# Fitting a minibinder to the sheet of a Crenobacter DUF4936 protein

The surface this binder covers is a stretch of beta sheet on a DUF4936 family protein from Crenobacter, with aromatic and aliphatic side chains in the middle and charged ones around the rim. The 77-residue minibinder lays a helix across the face of the sheet and pairs one of its strands with the target's edge strand.

Target sequence, possibly one domain of the protein: MISELLVQDSKASLYVYYRPPAPSAALAREVRALQTALAVQYGVRGQLLARRDAKGETWMEVYEGLADPRAFDTALAGALAEASLSARLGARHHEWFAPYPDSD

Starting binder: MFTIGGYEIEIEIEERPSRDDPGRTVYTAIIAARRIATGKTKAIAGNREYDTREEAFDFAAFAAHPYVERLERELAQ

Co-folded model of the target and the binder:
């Protein structure tokens, strides 16, 4: 699902959220290090946010302005595997956001 | 409706049949951000299907924070 109507909003954003089974500051630092490496290699700014609730911690990674979302998604999966992060983060849910035209 | 930074956020939840199981009702989220200084609105639509309105809203409310940060960064450019 992609809307290409606005120049800045013609690019997709990837939001990845999940509940790590064993959240820790060290694990968060590993994710941030991976995001820094991806920024160097692909020029994609990453963010990591965490929210606590009654069920535990939910983490959200944000990657914005993706010129080639499928290529980036593949690169992200490869980087996670190389860093041995895939199993430690848990089931990752991908949400693609695209610009929404006026709903009038 | 709530405020993040310089934006008023409204989350709209659309109810529709699931893409993969049309007999199942699902919910999708739209995050609308109105810049307080100008009244101009931008919005993004997510493609993930949620089982309840509460789940869709909860994720969208979380995602609204990085979305506003992006909008503020774009203004600085």
């Amino acid at each position: 699902m992609i809307s290409e109507l606005l120049v800045q909003d013609s690019k997709a954003s990837l939001y990845v959220y999940y509940r790590p089974p064993a959240p820790s500051a060290a694990l968060a630092r590993e994710v941030r290090a991976l995001q820094t490496a991806l920024a160097v290699q692909y020029g994609v700014r990453g963010q990591l946010l965490a929210r606590r609730d009654a069920k535990g911690e939910t983490w959200m990674e944000v990657y914005e302005g993706l010129a080639d979302p499928r290529a980036f998604d593949t690169a992200l999966a490869g980087a996670l595997a190389e860093a041995s992060l895939s199993a430690r983060l848990g089931a990752r849910h991908h949400e693609w956001f695209a610009p929404y035209p006026d709903s009038d | 409706m709530f405020t993040i930074g310089g934006y008023e956020i409204e989350i709209e939840i659309e109810e529709r049949p699931s893409r993969d199981d049309p007999g199942r009702t699902v919910y999708t989220a739209i995050i609308a951000a109105r810049r307080i200084a100008t009244g101009k609105t931008k919005a993004i639509a997510g493609n993930r299907e949620y089982d309840t309105r509460e789940e869709a809203f909860d994720f969208a409310a979380f995602a609204a924070h990085p979305y506003v940060e992006r909008l503020e960064r774009e203004l600085a450019q």

All structures and binding outcomes here are computed, with no affinity measurements behind them. Each variant is compared with the parent, meaning the best design up to that point. Mutations are always in the binder.

## The helix and the strand beside it

We start with p.Pro66Lys. Binder Pro66 sits in the helix and rests against target Tyr15, Leu49 and Val62. Under this mutation, the interface is predicted to become weaker. The variant has no reliable bound structure, so its contacts are unknown, but a long, charged side chain is plausibly a poor match for this nonpolar patch. Pro66 stays.

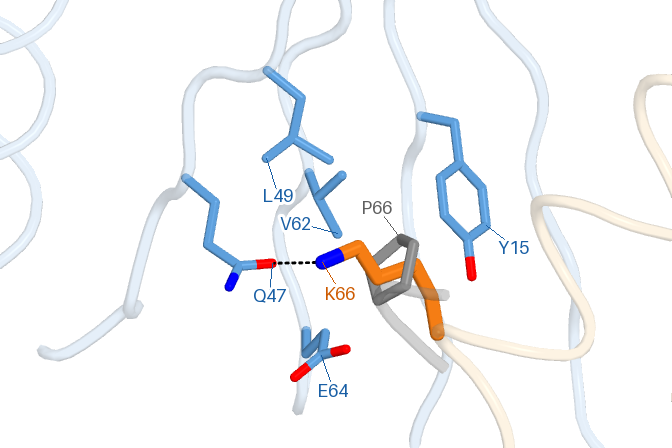
The site of p.Pro66Lys near target Tyr15, Leu49 and Val62, with the old side chain gray, the new one orange and target residues blue. Each close-up shows one of several predicted models, with close polar atoms joined by dashes; a bond that most other predictions lack is treated as absent in the text.

In the binder's third strand, p.Ile30Leu changes a residue that leans on target Tyr100. The binder ends up binding about as well as before in the prediction. Leucine keeps the Tyr100 contact, suggesting that either branched shape will do, while binder Tyr50 loses its hydrogen bond to target Tyr17. The parent is unchanged.

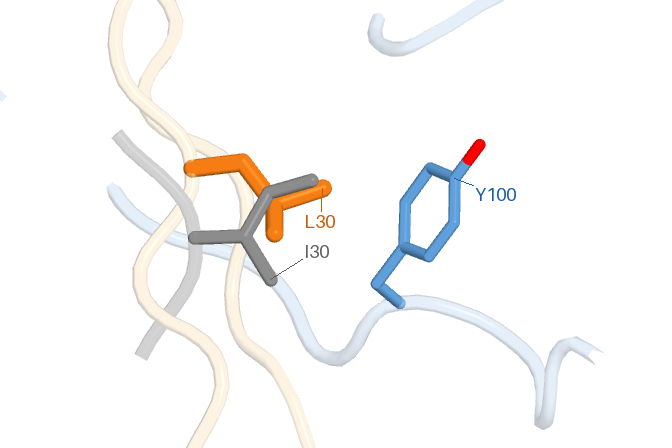
A close view of p.Ile30Leu beside target Tyr100.

Back on the helix, p.Pro66Asp puts an acid where proline meets target Tyr15, Leu49 and Val62. With it, the binder is expected to bind far less tightly, and no dependable pose emerges. A carboxylate is costly to strip of water, and these nonpolar neighbors probably offer little in return. The mutation is dropped.

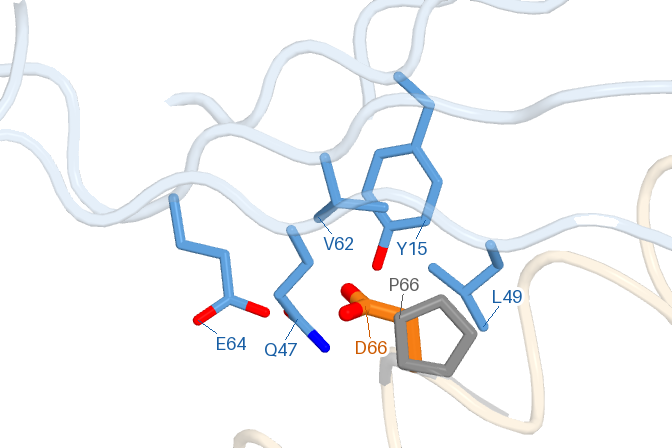
The p.Pro66Asp variant overlaid on the parent's pose, near target Tyr15, Gln47, Leu49, Val62 and Glu64.

The variant p.Pro66Leu offers the same three target residues a larger nonpolar side chain. Its predicted affinity is much lower than the parent's, and its placement on the target is uncertain. Hydrophobicity alone seems insufficient, so proline's compact ring or its effect on the helix backbone may matter. The parent keeps proline.

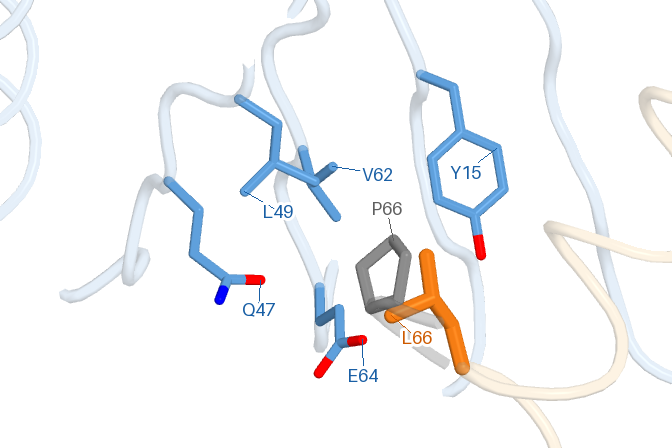
The p.Pro66Leu site among target Tyr15, Leu49 and Val62.

One helical turn earlier, p.Phe62Met replaces a ring that lies across target Leu49, Ala50, Arg51, Thr58 and Met60. The modelled interface becomes weaker. There is no trustworthy pose to inspect, but a slim, flexible methionine probably cannot cover this broad site as a flat ring does. Phe62 is retained.

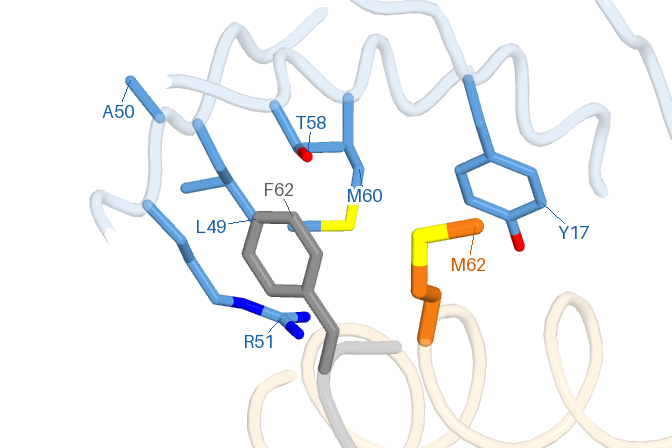
A view of p.Phe62Met with target Leu49, Ala50, Arg51, Thr58 and Met60.

With p.Pro66Ser, a small polar residue takes proline's place against target Tyr15, Leu49 and Val62. The binder ends up with worse predicted binding and no well-defined position on the target. Small size is apparently not enough either. Since charged, polar and larger nonpolar replacements all fall short, I infer a need for proline's particular geometry, and the parent stands.

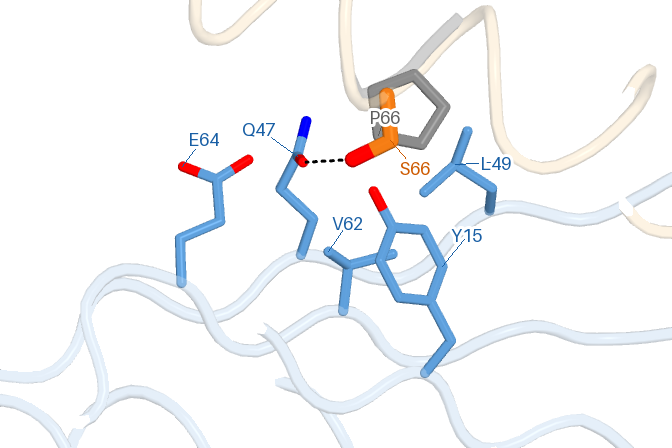
The p.Pro66Ser site facing target Tyr15, Leu49 and Val62.

## The helix rim and center

Toward the helix's C-terminal end, p.Arg70Ala removes a side chain that hydrogen-bonds to target Ser13 and lies against Glu64. The binder is expected to bind just as tightly. Alanine only grazes Glu64, and the Ser13 bond is gone. Polar contacts at a rim compete with water, which may be why these add so little. Arg70 remains in the parent.

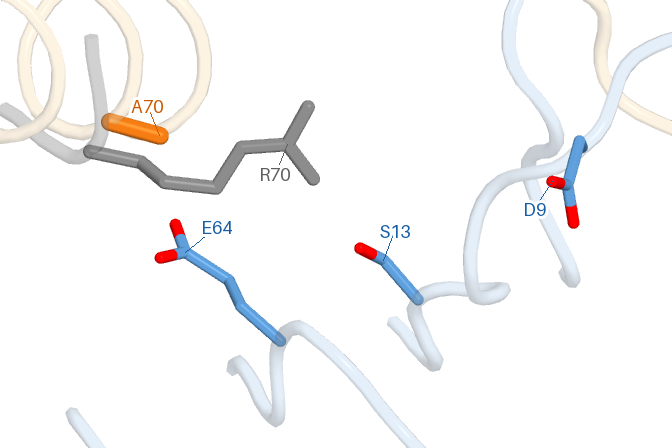
A close view of p.Arg70Ala near target Asp9, Ser13 and Glu64.

Nearer the center, p.Ala63Phe enlarges a residue tucked against target Tyr15, Met60 and Phe97. Computed affinity is lower than the parent's, and the complex cannot be modelled with confidence. Alanine already reaches these side chains, so a phenyl ring probably has no room. The variant is set aside.

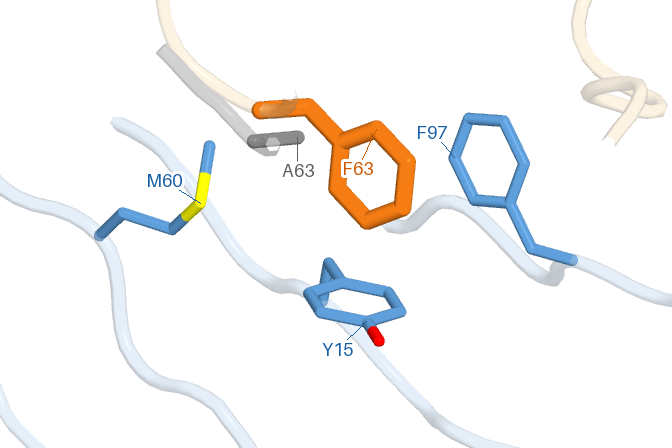
The p.Ala63Phe site with target Tyr15, Met60 and Phe97.

The variant p.Ala63Met puts a more flexible side chain in alanine's spot against target Tyr15, Met60 and Phe97. Here the interface is predicted to weaken, again without a reliable pose. A rigid ring and a pliable chain both fare poorly, which points to volume as the likely problem. Ala63 stays.

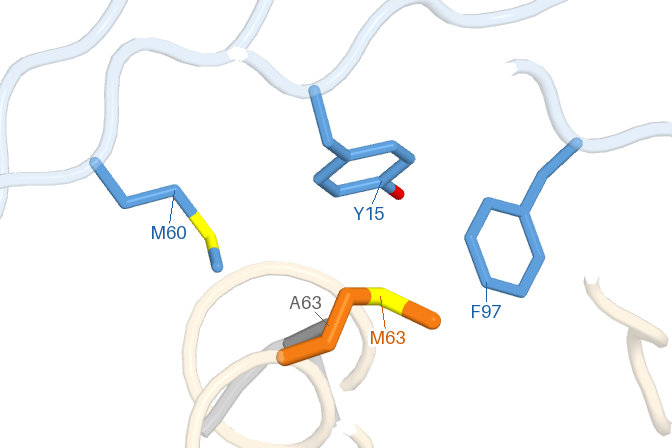
A view of p.Ala63Met among target Tyr15, Met60 and Phe97.

At the rim, p.Glu69Lys reverses the charge of a helix residue that forms a salt bridge with target Arg45 and a hydrogen bond with Gln47. Predicted binding ends up about the same. Lysine makes neither interaction and merely brushes Gln47, and binder Arg48 loses its hydrogen bond to target Tyr17. The salt bridge seems to contribute little, perhaps because water screens it. The parent keeps Glu69.

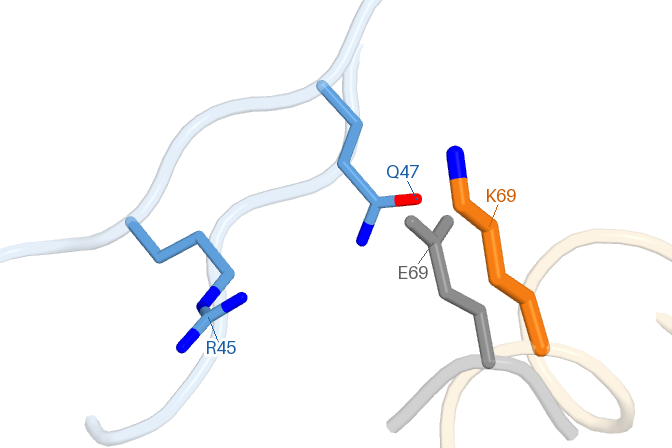
The p.Glu69Lys site next to target Arg45 and Gln47.

## The paired strands

In the binder's fourth strand, p.Ala45Val alters a residue that pairs backbone to backbone with target Ala98 and touches Tyr100. The binder is expected to hold on just as tightly. Valine preserves both interactions, though binder Tyr50 no longer hydrogen-bonds to target Tyr17. Valine suits strands and can make the same backbone bond, which probably explains the tolerance. It is not carried forward.

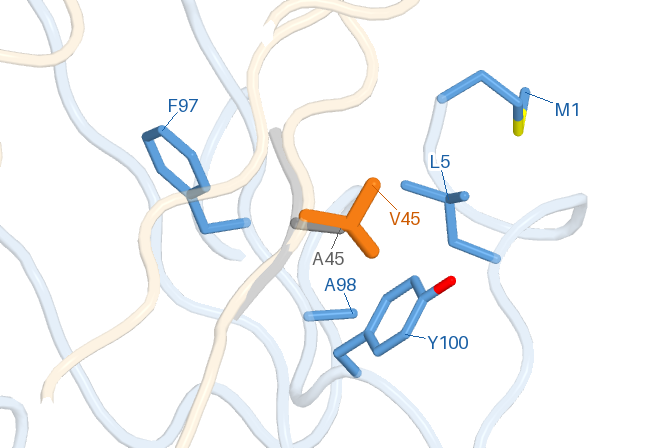
A close view of p.Ala45Val with target Phe97, Ala98 and Tyr100.

Next door, p.Gly46Ala adds a methyl group where glycine only skims target Glu95, Trp96 and Phe97. Modelled affinity is lower than the parent's, and no convincing pose is found. Glycine's slight contacts don't explain this. It may allow a close approach or a backbone shape that alanine disfavors. Gly46 is kept.

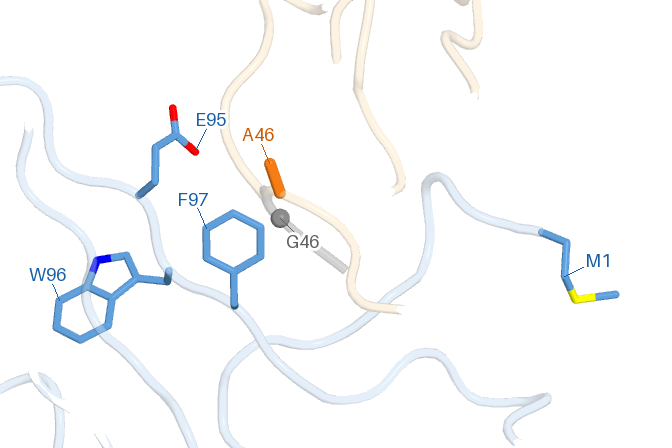
The p.Gly46Ala site alongside target Glu95, Trp96 and Phe97.

## The N-terminal part of the helix

The variant p.Phe62Trp enlarges the ring that covers target Leu49, Ala50, Arg51, Thr58 and Met60. Under this mutation, the interface is predicted to become stronger. Tryptophan keeps all those neighbors and also reaches target Trp59. Target Met60 now touches binder Pro66 instead of Ala63, and binder Glu69 gives up its hydrogen bond to target Gln47. Taken with the methionine result, this suggests that the site rewards a broad, flat aromatic surface. This variant becomes the parent.

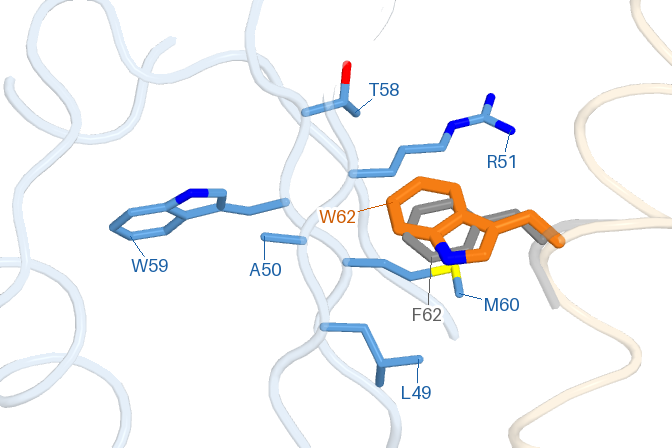
A view of p.Phe62Trp with target Leu49, Ala50, Arg51, Thr58, Trp59 and Met60.

On that background, p.Phe59Met replaces a helix residue that touches target Tyr15, Tyr17, Met60, Glu95 and Phe97. The binder ends up binding far better in the prediction. Yet methionine keeps only the Tyr17 contact, and the backbones of binder Asn47 and Arg48 lose their hydrogen bonds to target Glu95. The contacts don't account for the gain. One possibility is that the ring was crowded and methionine lets the helix settle, though this swap is only seen with Trp62 present. The parent is now p.Phe59Met/p.Phe62Trp.

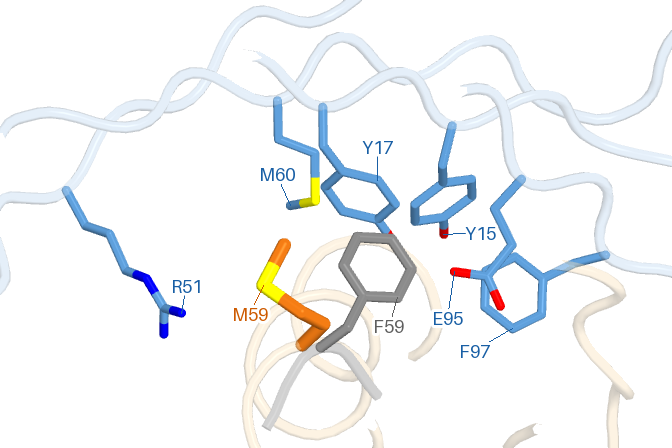
The p.Phe59Met site with target Tyr15, Tyr17, Met60, Glu95 and Phe97.

## An outlying loop, the helix and the strand edge

The mutation p.Arg19Lys falls in a binder loop that has no persistent contact with the target. The binder is expected to bind just as tightly. Lysine makes no lasting contact either, so a charge-preserving swap here presumably has little to act on. Arg19 stays.

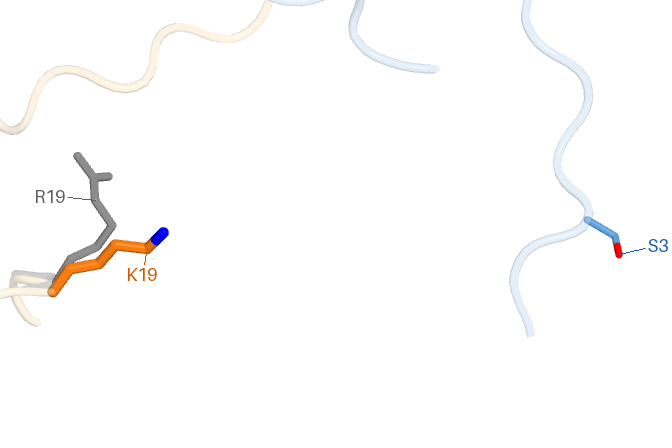
A close view of p.Arg19Lys, with target Ser3 drawn.

Now p.Pro66Leu is tried in the current parent, where proline rests on target Tyr15, Met60 and Val62. Predicted affinity is much lower. Leucine touches Tyr15 and Leu49 but not Met60 or Val62, and binder Trp62 loses touch with target Ala50 and Trp59. Binder Arg48 and Tyr50 gain hydrogen bonds to target Tyr17, and the salt bridge to target Glu64 passes from binder Arg70 to Arg73. Leucine appears to shift the helix, and the added polar bonds do not seem to repay the lost packing. Pro66 is retained.

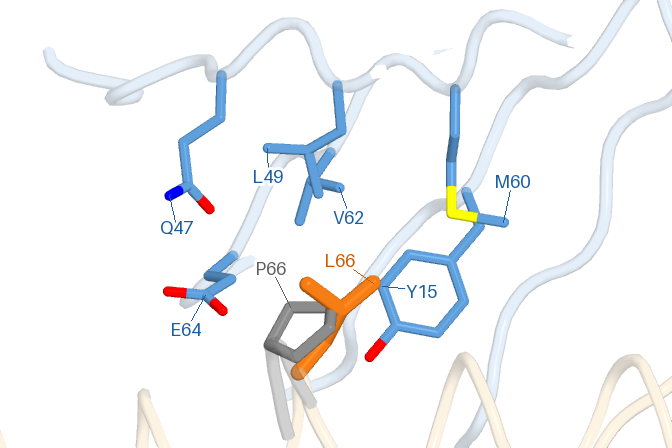
The p.Pro66Leu site with target Tyr15, Leu49, Met60, Val62 and Glu64.

In the fourth strand, p.Ile44Leu changes a side chain that nestles against target Phe97 and Ala98. The computed interface becomes weaker. Leucine still meets Phe97 but loses Ala98. Isoleucine branches closer to the backbone, which favors strand conformations and may fill this spot more closely. The mutation is not kept.

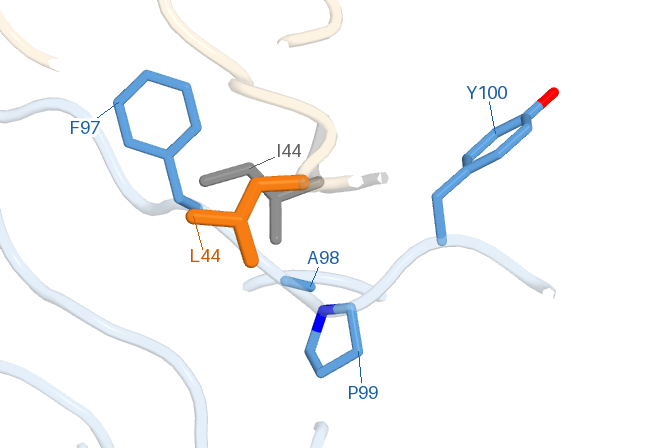
A view of p.Ile44Leu beside target Phe97, Ala98, Pro99 and Tyr100.

## What this surface asks of a binder

The best design overall is p.Phe59Met/p.Phe62Trp. It is predicted to bind far better than the starting binder, and its interface is modelled with confidence.

Final binder: MFTIGGYEIEIEIEERPSRDDPGRTVYTAIIAARRIATGKTKAIAGNREYDTREEAFDMAAWAAHPYVERLERELAQ

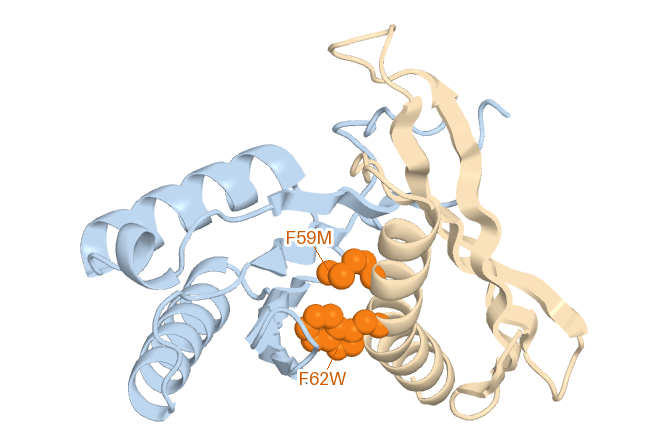
The whole final complex, with the target pale blue, the binder pale orange and the side chains that differ from the start as orange spheres.

On the helix, the predictions favor shapes matched closely to the sheet. Binder position 62 does best with a large aromatic, tryptophan, spread over target Leu49, Ala50, Arg51, Thr58, Trp59 and Met60. With that in place, position 59 prefers methionine to phenylalanine against target Tyr17. Position 63 favors a small alanine against target Tyr15 and Phe97, and position 66 favors proline against target Tyr15, Met60 and Val62.

Along the edge, the modelled binder pairs the backbones of its Ala43, Ala45 and Asn47 with target Tyr100, Ala98 and Trp96, respectively. The predictions favor isoleucine at binder position 44 and glycine at 46. There is more latitude for leucine at 30, valine at 45 and lysine at 19, and the rim contacts of binder Glu69 and Arg70 each look dispensable.

The changes to avoid, on these predictions, are replacing Pro66, adding bulk at 63 or 46, slimming the ring at 62 to methionine and swapping Ile44 for leucine. A good fit at the center of this interface appears to matter more than extra contacts.